The target was the chromosomal replication initiator DnaA C-terminal domain-containing protein from Planctomycetota.

Target sequence: MLGVPVTLELARESLADLVRSSSRSLRLADVEKAVCKAFGLGTDDLQNSRRSRAVNHPRMLAMYLARKHTGAALTEIGRYFGRRSHSTVIAAEKAVRKWMATQADVVLADATWDVEQAIRHVEDVLRAG

Starting nanobody, numbered sequentially along the chain: QVKLEESGGGSVQAGGSLRLSCAASGHIDSDYKMGWFRQVPGKEREGVARIYVADGEKWYADSVRDRFTISQDNAKNTVYLQMNSLKLEDTAIYYCTLLDVPLGRRSTKNPVWGQGTQVTVSS

Structure prediction before any mutation:
Amino acid sequence: MLGVPVTLELARESLADLVRSSSRSLRLADVEKAVCKAFGLGTDDLQNSRRSRAVNHPRMLAMYLARKHTGAALTEIGRYFGRRSHSTVIAAEKAVRKWMATQADVVLADATWDVEQAIRHVEDVLRAG
Amino acid sequence: QVKLEESGGGSVQAGGSLRLSCAASGHIDSDYKMGWFRQVPGKEREGVARIYVADGEKWYADSVRDRFTISQDNAKNTVYLQMNSLKLEDTAIYYCTLLDVPLGRRSTKNPVWGQGTQVTVSS
Repeated sequence: MLGVPVTLELARESLADLVRSSSRSLRLADVEKAVCKAFGLGTDDLQNSRRSRAVNHPRMLAMYLARKHTGAALTEIGRYFGRRSHSTVIAAEKAVRKWMATQADVVLADATWDVEQAIRHVEDVLRAG
Repeated sequence: QVKLEESGGGSVQAGGSLRLSCAASGHIDSDYKMGWFRQVPGKEREGVARIYVADGEKWYADSVRDRFTISQDNAKNTVYLQMNSLKLEDTAIYYCTLLDVPLGRRSTKNPVWGQGTQVTVSS
């Protein structure tokens, strides 16, 4: 396996980049579907204006991931996820970043998750889809 | 129980480099992440860098991104923090941590903490 560790890894990275560049742009609905699938949430759980504990943290993750993975404006994200203001989206992003900085556990759909693992779980669903 | 052995701290002039290491020993039978928090006396601990040892995924605080690099040696259950371009504000006690992160939707809540390693950056 001459040069394989470096050469093979470079080939894998280049192939992944090519596949990624040919994928369609992610939309808010893609983020919503991924979060709902990852955490077993129902239709409209993230879009309704209800402020239940069961959907608050998943909605915050959805807002964070929408900022990270879509081109949607803050006001568009807030409107989509529970009719919230742009300042609520900013606050959700800050909260998720603080959870990562403090290595916080978060409750998502009655399960306790390491926040970085929860984000990765949703991102894996987004990539599959 | 898991124990953490830390090394590599010390004093350095601003712009210099240090490398911290943290070796885990004991029974570890789940996926885990290792990394560092730091604490300036009188302030709260803040996360610095972490690595998921199973697949090498890394996290860095914004304040150290591009200056610090975390890496692992799985054969020795050891992680390293290469700290380059050190600034006065990097002066702190650096604590190695280990947290079990089992597969699925659950996490282990009680991190293991090292004894702490002083890093001092002077002008």

All structures and binding effects below, however believable, were computed rather than measured.

## Mutant 1: position 105

With proline in place of Arg105 in CDR3, predicted binding was better than for the starting nanobody. Arginine had rested against target Trp113, whereas proline met both Trp113 and Ala111. Its compact, nonpolar ring probably suited that patch and may have stiffened the loop.

Elsewhere, binder Tyr52 gained a hydrogen bond to target Glu116 and contact with Arg120. Binder Lys109 bonded to the backbone of target Gln103, while binder Trp59 lost contact with Glu116. This mutant became the current lead.

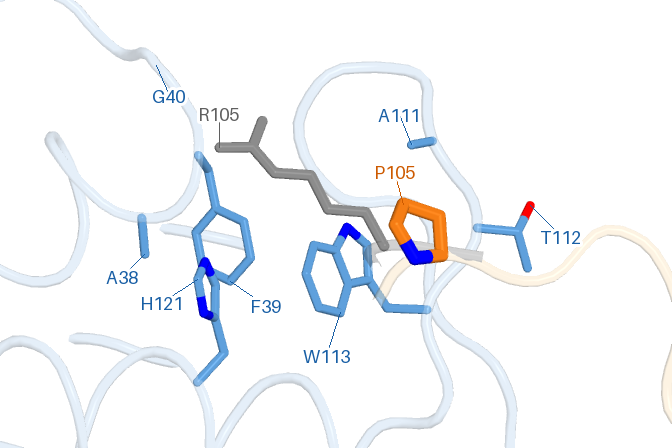
Proline in place of Arg105 near target Ala111, Thr112 and Trp113, with the old side chain gray, the new one orange and target residues blue. The close-ups each come from a single predicted structure, whose polar contacts are dashed; the discussion ignores those that don't recur across predictions.

## Mutant 2: position 104

With phenylalanine installed in place of Gly104 in CDR3, the nanobody was predicted to be a far inferior binder. Glycine had only grazed target Trp113, and the mutant yielded no reliable complex. The ring may have lacked room, or the loop may have needed backbone angles that only glycine adopts easily. The current lead was kept.

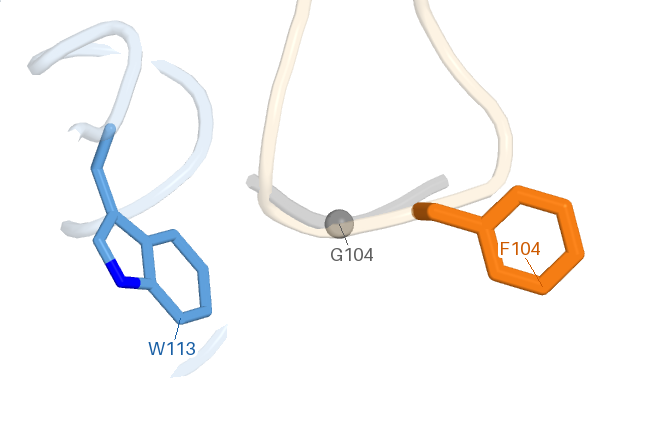
Phenylalanine in place of Gly104 beside target Trp113.

## Mutant 3: position 105

For aspartate in place of Pro105 in CDR3, the computed binding verdict was strongly unfavorable. Proline had lain against target Ala111 and Trp113, but the mutant could not be placed with confidence. A short, charged side chain is costly to shield from water, which plausibly made it a poor match for this nonpolar patch. Proline stayed.

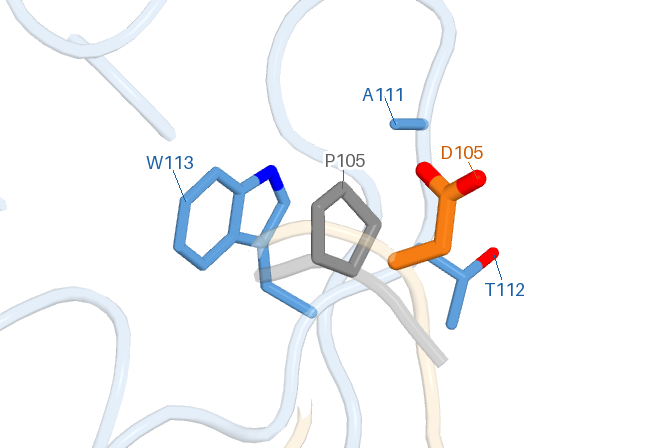
Aspartate in place of Pro105 near target Ala111, Thr112 and Trp113.

## Mutant 4: positions 52 and 106

Introducing leucine in place of Tyr52 in CDR2 and tyrosine in place of Arg106 in CDR3 sharply decreased predicted affinity. Tyr52 had hydrogen-bonded to target Glu116 and leaned on Arg120, while Arg106 had paired backbone to backbone with target Thr112.

No dependable pose emerged. Leucine could not supply tyrosine's side-chain hydrogen bond, and a ring at 106 may have disturbed the backbone pairing, but the effects could not be separated. Neither replacement was retained.

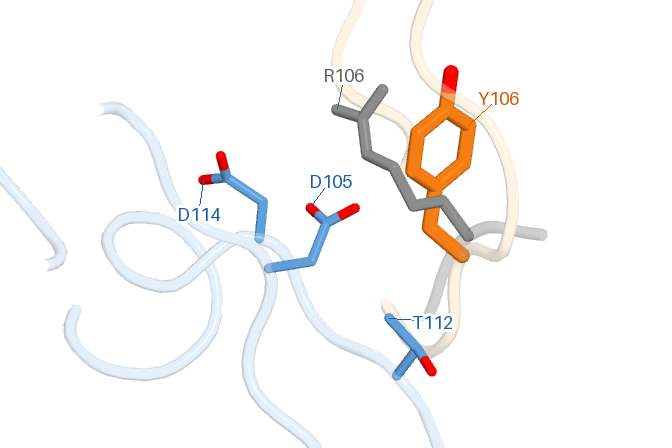
Tyrosine in place of Arg106 near target Asp105, Thr112 and Asp114.

## Mutant 5: positions 101 and 109

Histidine in place of Val101 and tryptophan in place of Lys109, both in CDR3, sent predicted binding steeply downward. Valine had touched target Gln117. Lysine had formed salt bridges with target Asp105 and Asp114, along with its bond to the Gln103 backbone.

The mutant's binding mode was unresolved. Losing a positive charge between acidic residues was a likely cost, although histidine could also have contributed. The current lead stood.

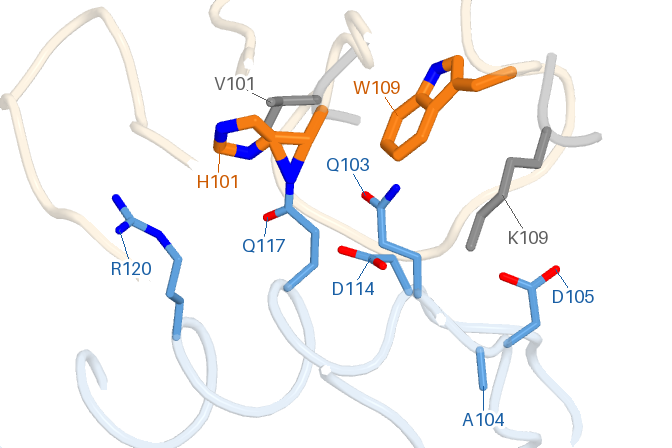
Histidine in place of Val101 and tryptophan in place of Lys109 near target Gln103, Asp105, Asp114 and Gln117.

## Mutant 6: positions 54 and 106

Serine in place of Ala54 in CDR2, with asparagine in place of Arg106 in CDR3, gave better predicted binding than the current lead. Neither residue at 54 made lasting contact with the target. Asparagine kept the backbone pairing with target Thr112 and added a side-chain hydrogen bond to that backbone, a task well suited to a short amide.

Binder Lys33 gained a bond to target Gln103 as binder Arg50 lost one, and binder Tyr52 and Pro102 engaged target Gln117. Asparagine offered the more visible explanation, but it was not tested alone. Both replacements were carried forward.

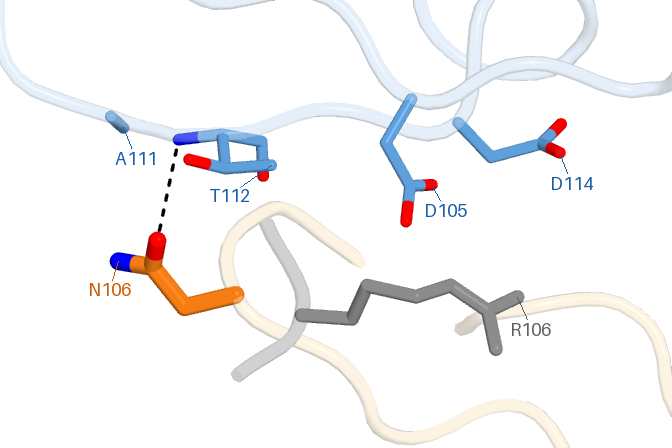
Asparagine in place of Arg106 near target Ala111 and Thr112.

## Mutant 7: position 33

Carrying tyrosine in place of Lys33 in CDR1, the nanobody was expected to bind far more weakly. Lysine had made a salt bridge with target Glu116 and a hydrogen bond with Gln103. No trustworthy pose was found for tyrosine, whose neutral, bulky ring presumably could not stand in for a flexible cation. Lysine was retained.

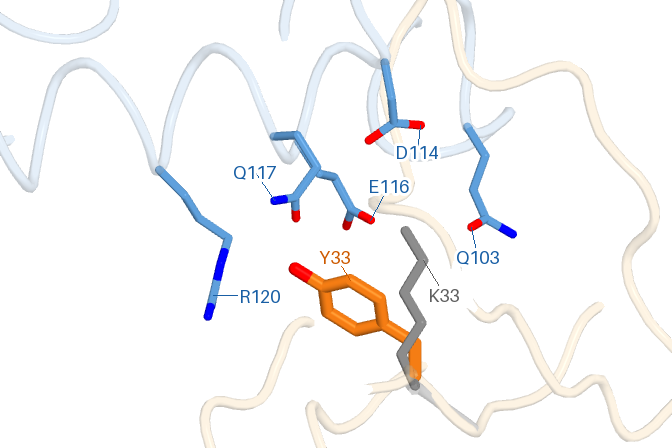
Tyrosine in place of Lys33, laid onto the earlier design's pose, near target Gln103, Asp114 and Glu116.

## Mutant 8: position 55

The modelled binding verdict on tyrosine in place of Asp55 in CDR2 was unfavorable. Aspartate had formed a salt bridge with target Arg120, whereas tyrosine lay against target Val4 and Pro5. Binder Tyr52 and Pro102 lost their contacts with target Gln117, though binder Lys109 gained contact with target Asp105. The new nonpolar contacts apparently did not repay those losses and the missing charge pair. The current lead was unchanged.

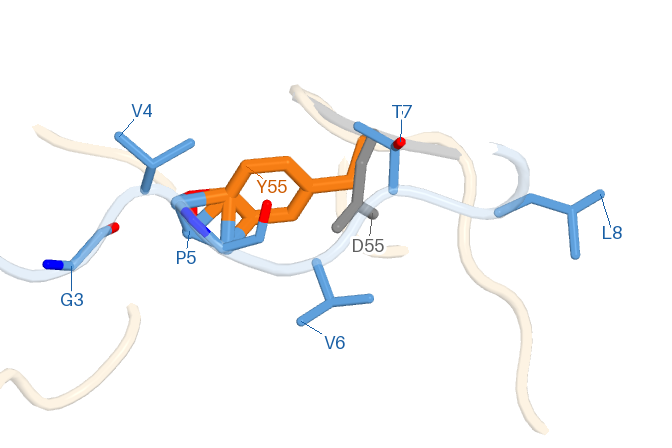
Tyrosine in place of Asp55 near target Val4 and Pro5, with the old binder laid onto the new pose.

## Mutant 9: position 100

Introducing lysine in place of Asp100 in CDR3 increased predicted affinity. Neither side chain held a steady contact with the target, so the effect seemed indirect. Binder Leu103 now settled against target Gln117 and bonded to it through its own backbone, and binder Tyr52 drew up against Glu116. Binder Arg50, Pro102 and Pro105 lost contact with target Gln103, Gln117 and Ala111, respectively.

The charge reversal may have reshaped CDR3 or eased its approach to an acidic surface. This mutant became the current lead.

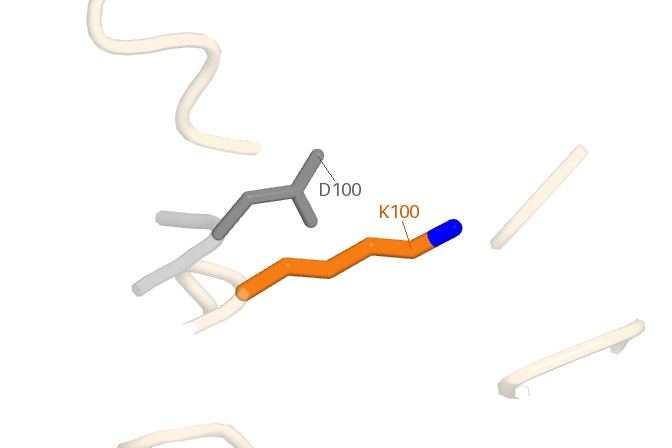
Lysine in place of Asp100, with no target residue close enough to be drawn.

## Mutant 10: positions 52 and 55

With tryptophan in place of Tyr52 and valine in place of Asp55, both in CDR2, predicted binding fell steeply. Tryptophan still leaned on target Arg120 but lost tyrosine's hydrogen bonds to Glu116 and Gln117. Valine merely brushed Arg120, where aspartate had made a salt bridge.

Binder Val101 and Leu103 also lost interactions with target Gln117. Gains elsewhere, including a salt bridge from binder Glu44 to target Lys98, apparently could not offset the missing polar interactions. Blame could not be divided between the replacements, and both were dropped.

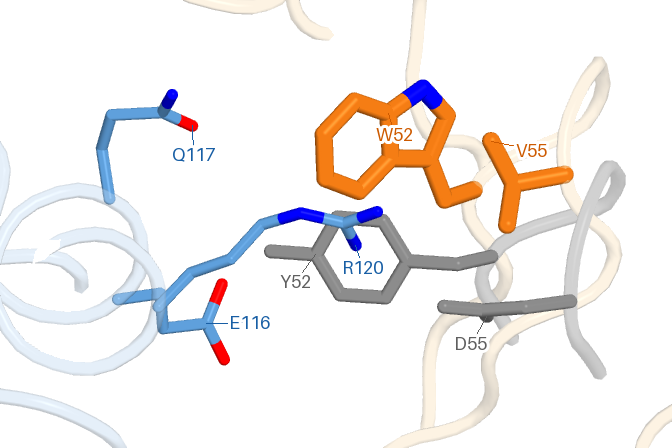
Tryptophan in place of Tyr52 and valine in place of Asp55 near target Glu116, Gln117 and Arg120.

## Mutant 11: position 50

Asparagine in place of Arg50 in CDR2 was about equivalent to the current lead in predicted binding. Arginine had made a salt bridge with target Glu116 and a hydrogen bond to the Met100 backbone, while asparagine scarcely reached Glu116. The contacts did not explain this tolerance, though binder Lys33 may have satisfied the glutamate well enough. Arginine stayed.

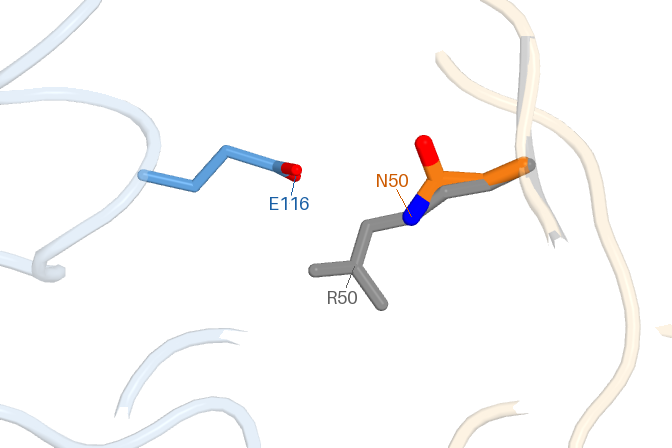
Asparagine in place of Arg50 near target Glu116, with the old binder laid onto the new pose.

## Mutant 12: position 106

Once histidine was installed in place of Asn106 in CDR3, the nanobody was predicted to be a much poorer binder. Histidine preserved the contact with target Ala111 and the backbone pairing with Thr112, but lost the side-chain bond to the Thr112 backbone.

Binder Leu103 also left target Gln117, despite gains that included a backbone bond from binder Pro102 to that residue. The ring probably could not reproduce the amide's geometry and shifted the loop. Asparagine was kept.

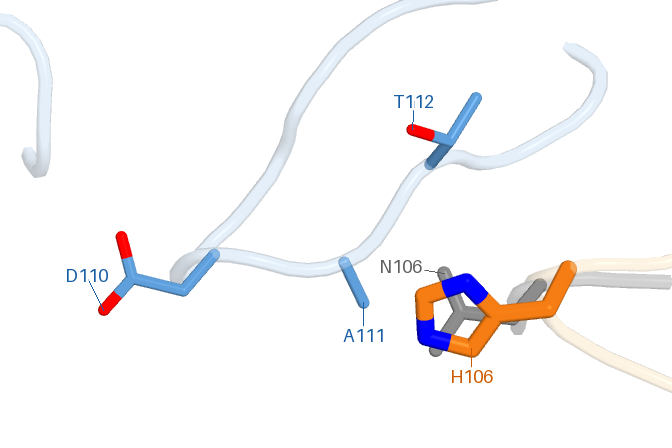
Histidine in place of Asn106 near target Asp110, Ala111 and Thr112.

## Mutant 13: positions 55 and 109

For tyrosine in place of Asp55 in CDR2 together with arginine in place of Lys109 in CDR3, the computed binding verdict was strongly unfavorable. Aspartate had paired with target Arg120, and lysine with target Asp105, Asp114 and the Gln103 backbone. No credible complex was obtained.

Tyrosine alone had been a milder setback on an earlier lead, hinting that arginine's broader head fitted poorly despite its conserved charge. Arginine was never tried separately, however. Both replacements were discarded.

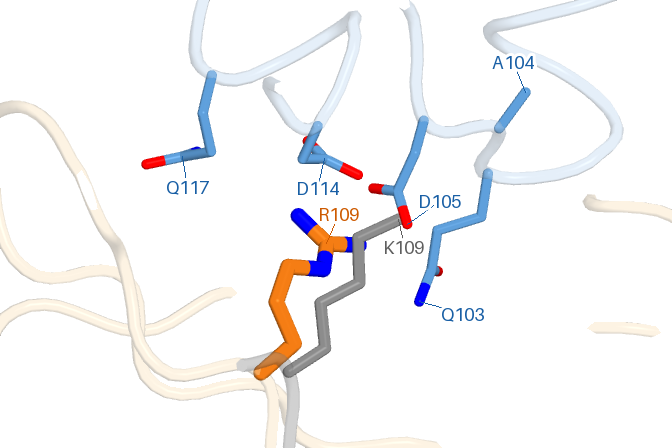
Arginine in place of Lys109, laid onto the earlier design's pose, near target Gln103, Asp105 and Asp114.

## Mutant 14: positions 99 and 105

Introducing phenylalanine in place of Leu99 and arginine in place of Pro105, both in CDR3, greatly decreased predicted affinity. Phenylalanine pressed against target Gln103, which leucine had only skimmed. Arginine touched target Ala111 as well as proline's partner, Trp113.

Despite these and other added contacts, binder Tyr52 and Leu103 lost their hydrogen bonds to target Gln117. Restoring arginine may have loosened the loop, consistent with the first mutant, but phenylalanine's share was unknown. The current lead remained.

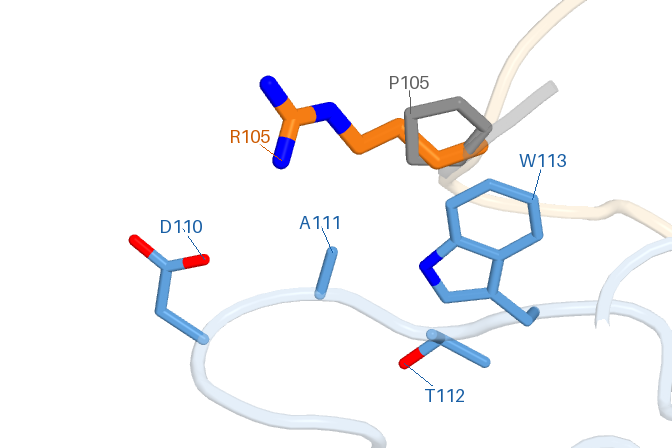
Arginine in place of Pro105 near target Ala111 and Trp113.

## Mutant 15: positions 57 and 105

Threonine in place of Glu57 in CDR2, combined with tryptophan in place of Pro105 in CDR3, pushed predicted binding far down. Glutamate had formed a salt bridge with target Arg120, though it also sat near the like-charged Glu123. Proline had rested on target Trp113.

The mutant had no well-defined pose. The lost charge pair, a bulky ring replacing proline, or both could have been responsible. Neither replacement was adopted.

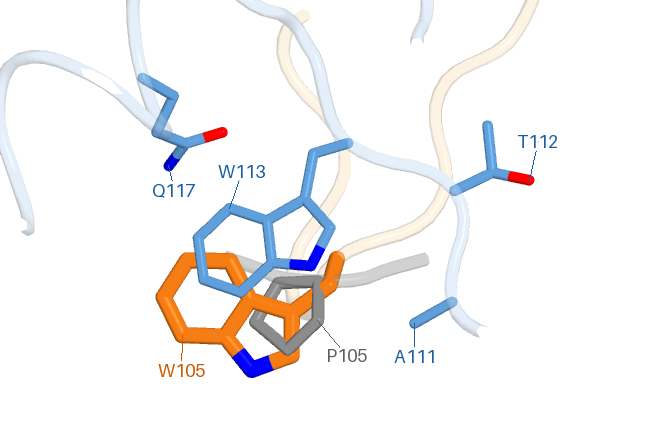
Tryptophan in place of Pro105 near target Ala111, Thr112 and Trp113.

## What the target wanted

The best design was mutant 9, which carried Ser54, Lys100, Pro105 and Asn106. Its predicted binding was far better than that of the starting nanobody, and its interface was modelled with moderate confidence.

Final sequence: QVKLEESGGGSVQAGGSLRLSCAASGHIDSDYKMGWFRQVPGKEREGVARIYVSDGEKWYADSVRDRFTISQDNAKNTVYLQMNSLKLEDTAIYYCTLLKVPLGPNSTKNPVWGQGTQVTVSS

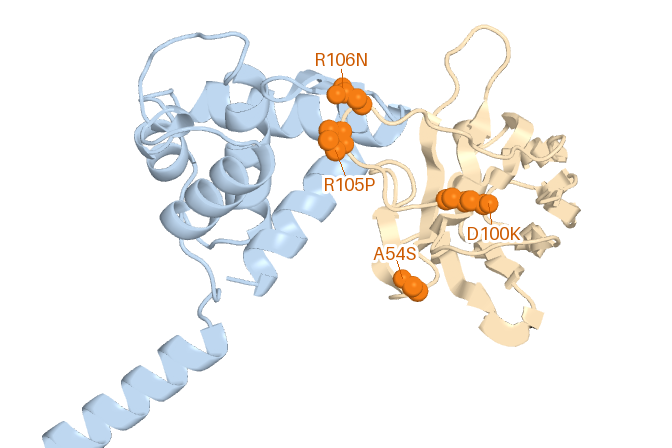
The final complex, with the target pale blue, the binder pale orange and side chains that differ from the start as orange spheres.

Along the target strand from Ala111 to Asp114, the predictions favored compact CDR3 residues: glycine at 104, proline at 105 against Trp113, and asparagine at 106 bonding to the Thr112 backbone. They also favored lysine over aspartate at binder position 100, without direct contact.

Charge matching appeared to carry much of the remaining interface. Binder Lys33 faced target Glu116, binder Lys109 faced target Asp105 and Asp114, and binder Asp55 and Glu57 faced target Arg120. Binder Tyr52 supplied a hydrogen-bonding ring at target Glu116 and Gln117, with binder Val101 and Leu103 lying against Gln117. Evidence for positions 52, 57, 101 and 109 came only from paired replacements, and binder Arg50 proved replaceable by asparagine.

The predictions argued against aromatic rings at binder positions 33, 55, 104 and 106, against aspartate or arginine at 105, and against trading well-placed polar bonds for additional bulk.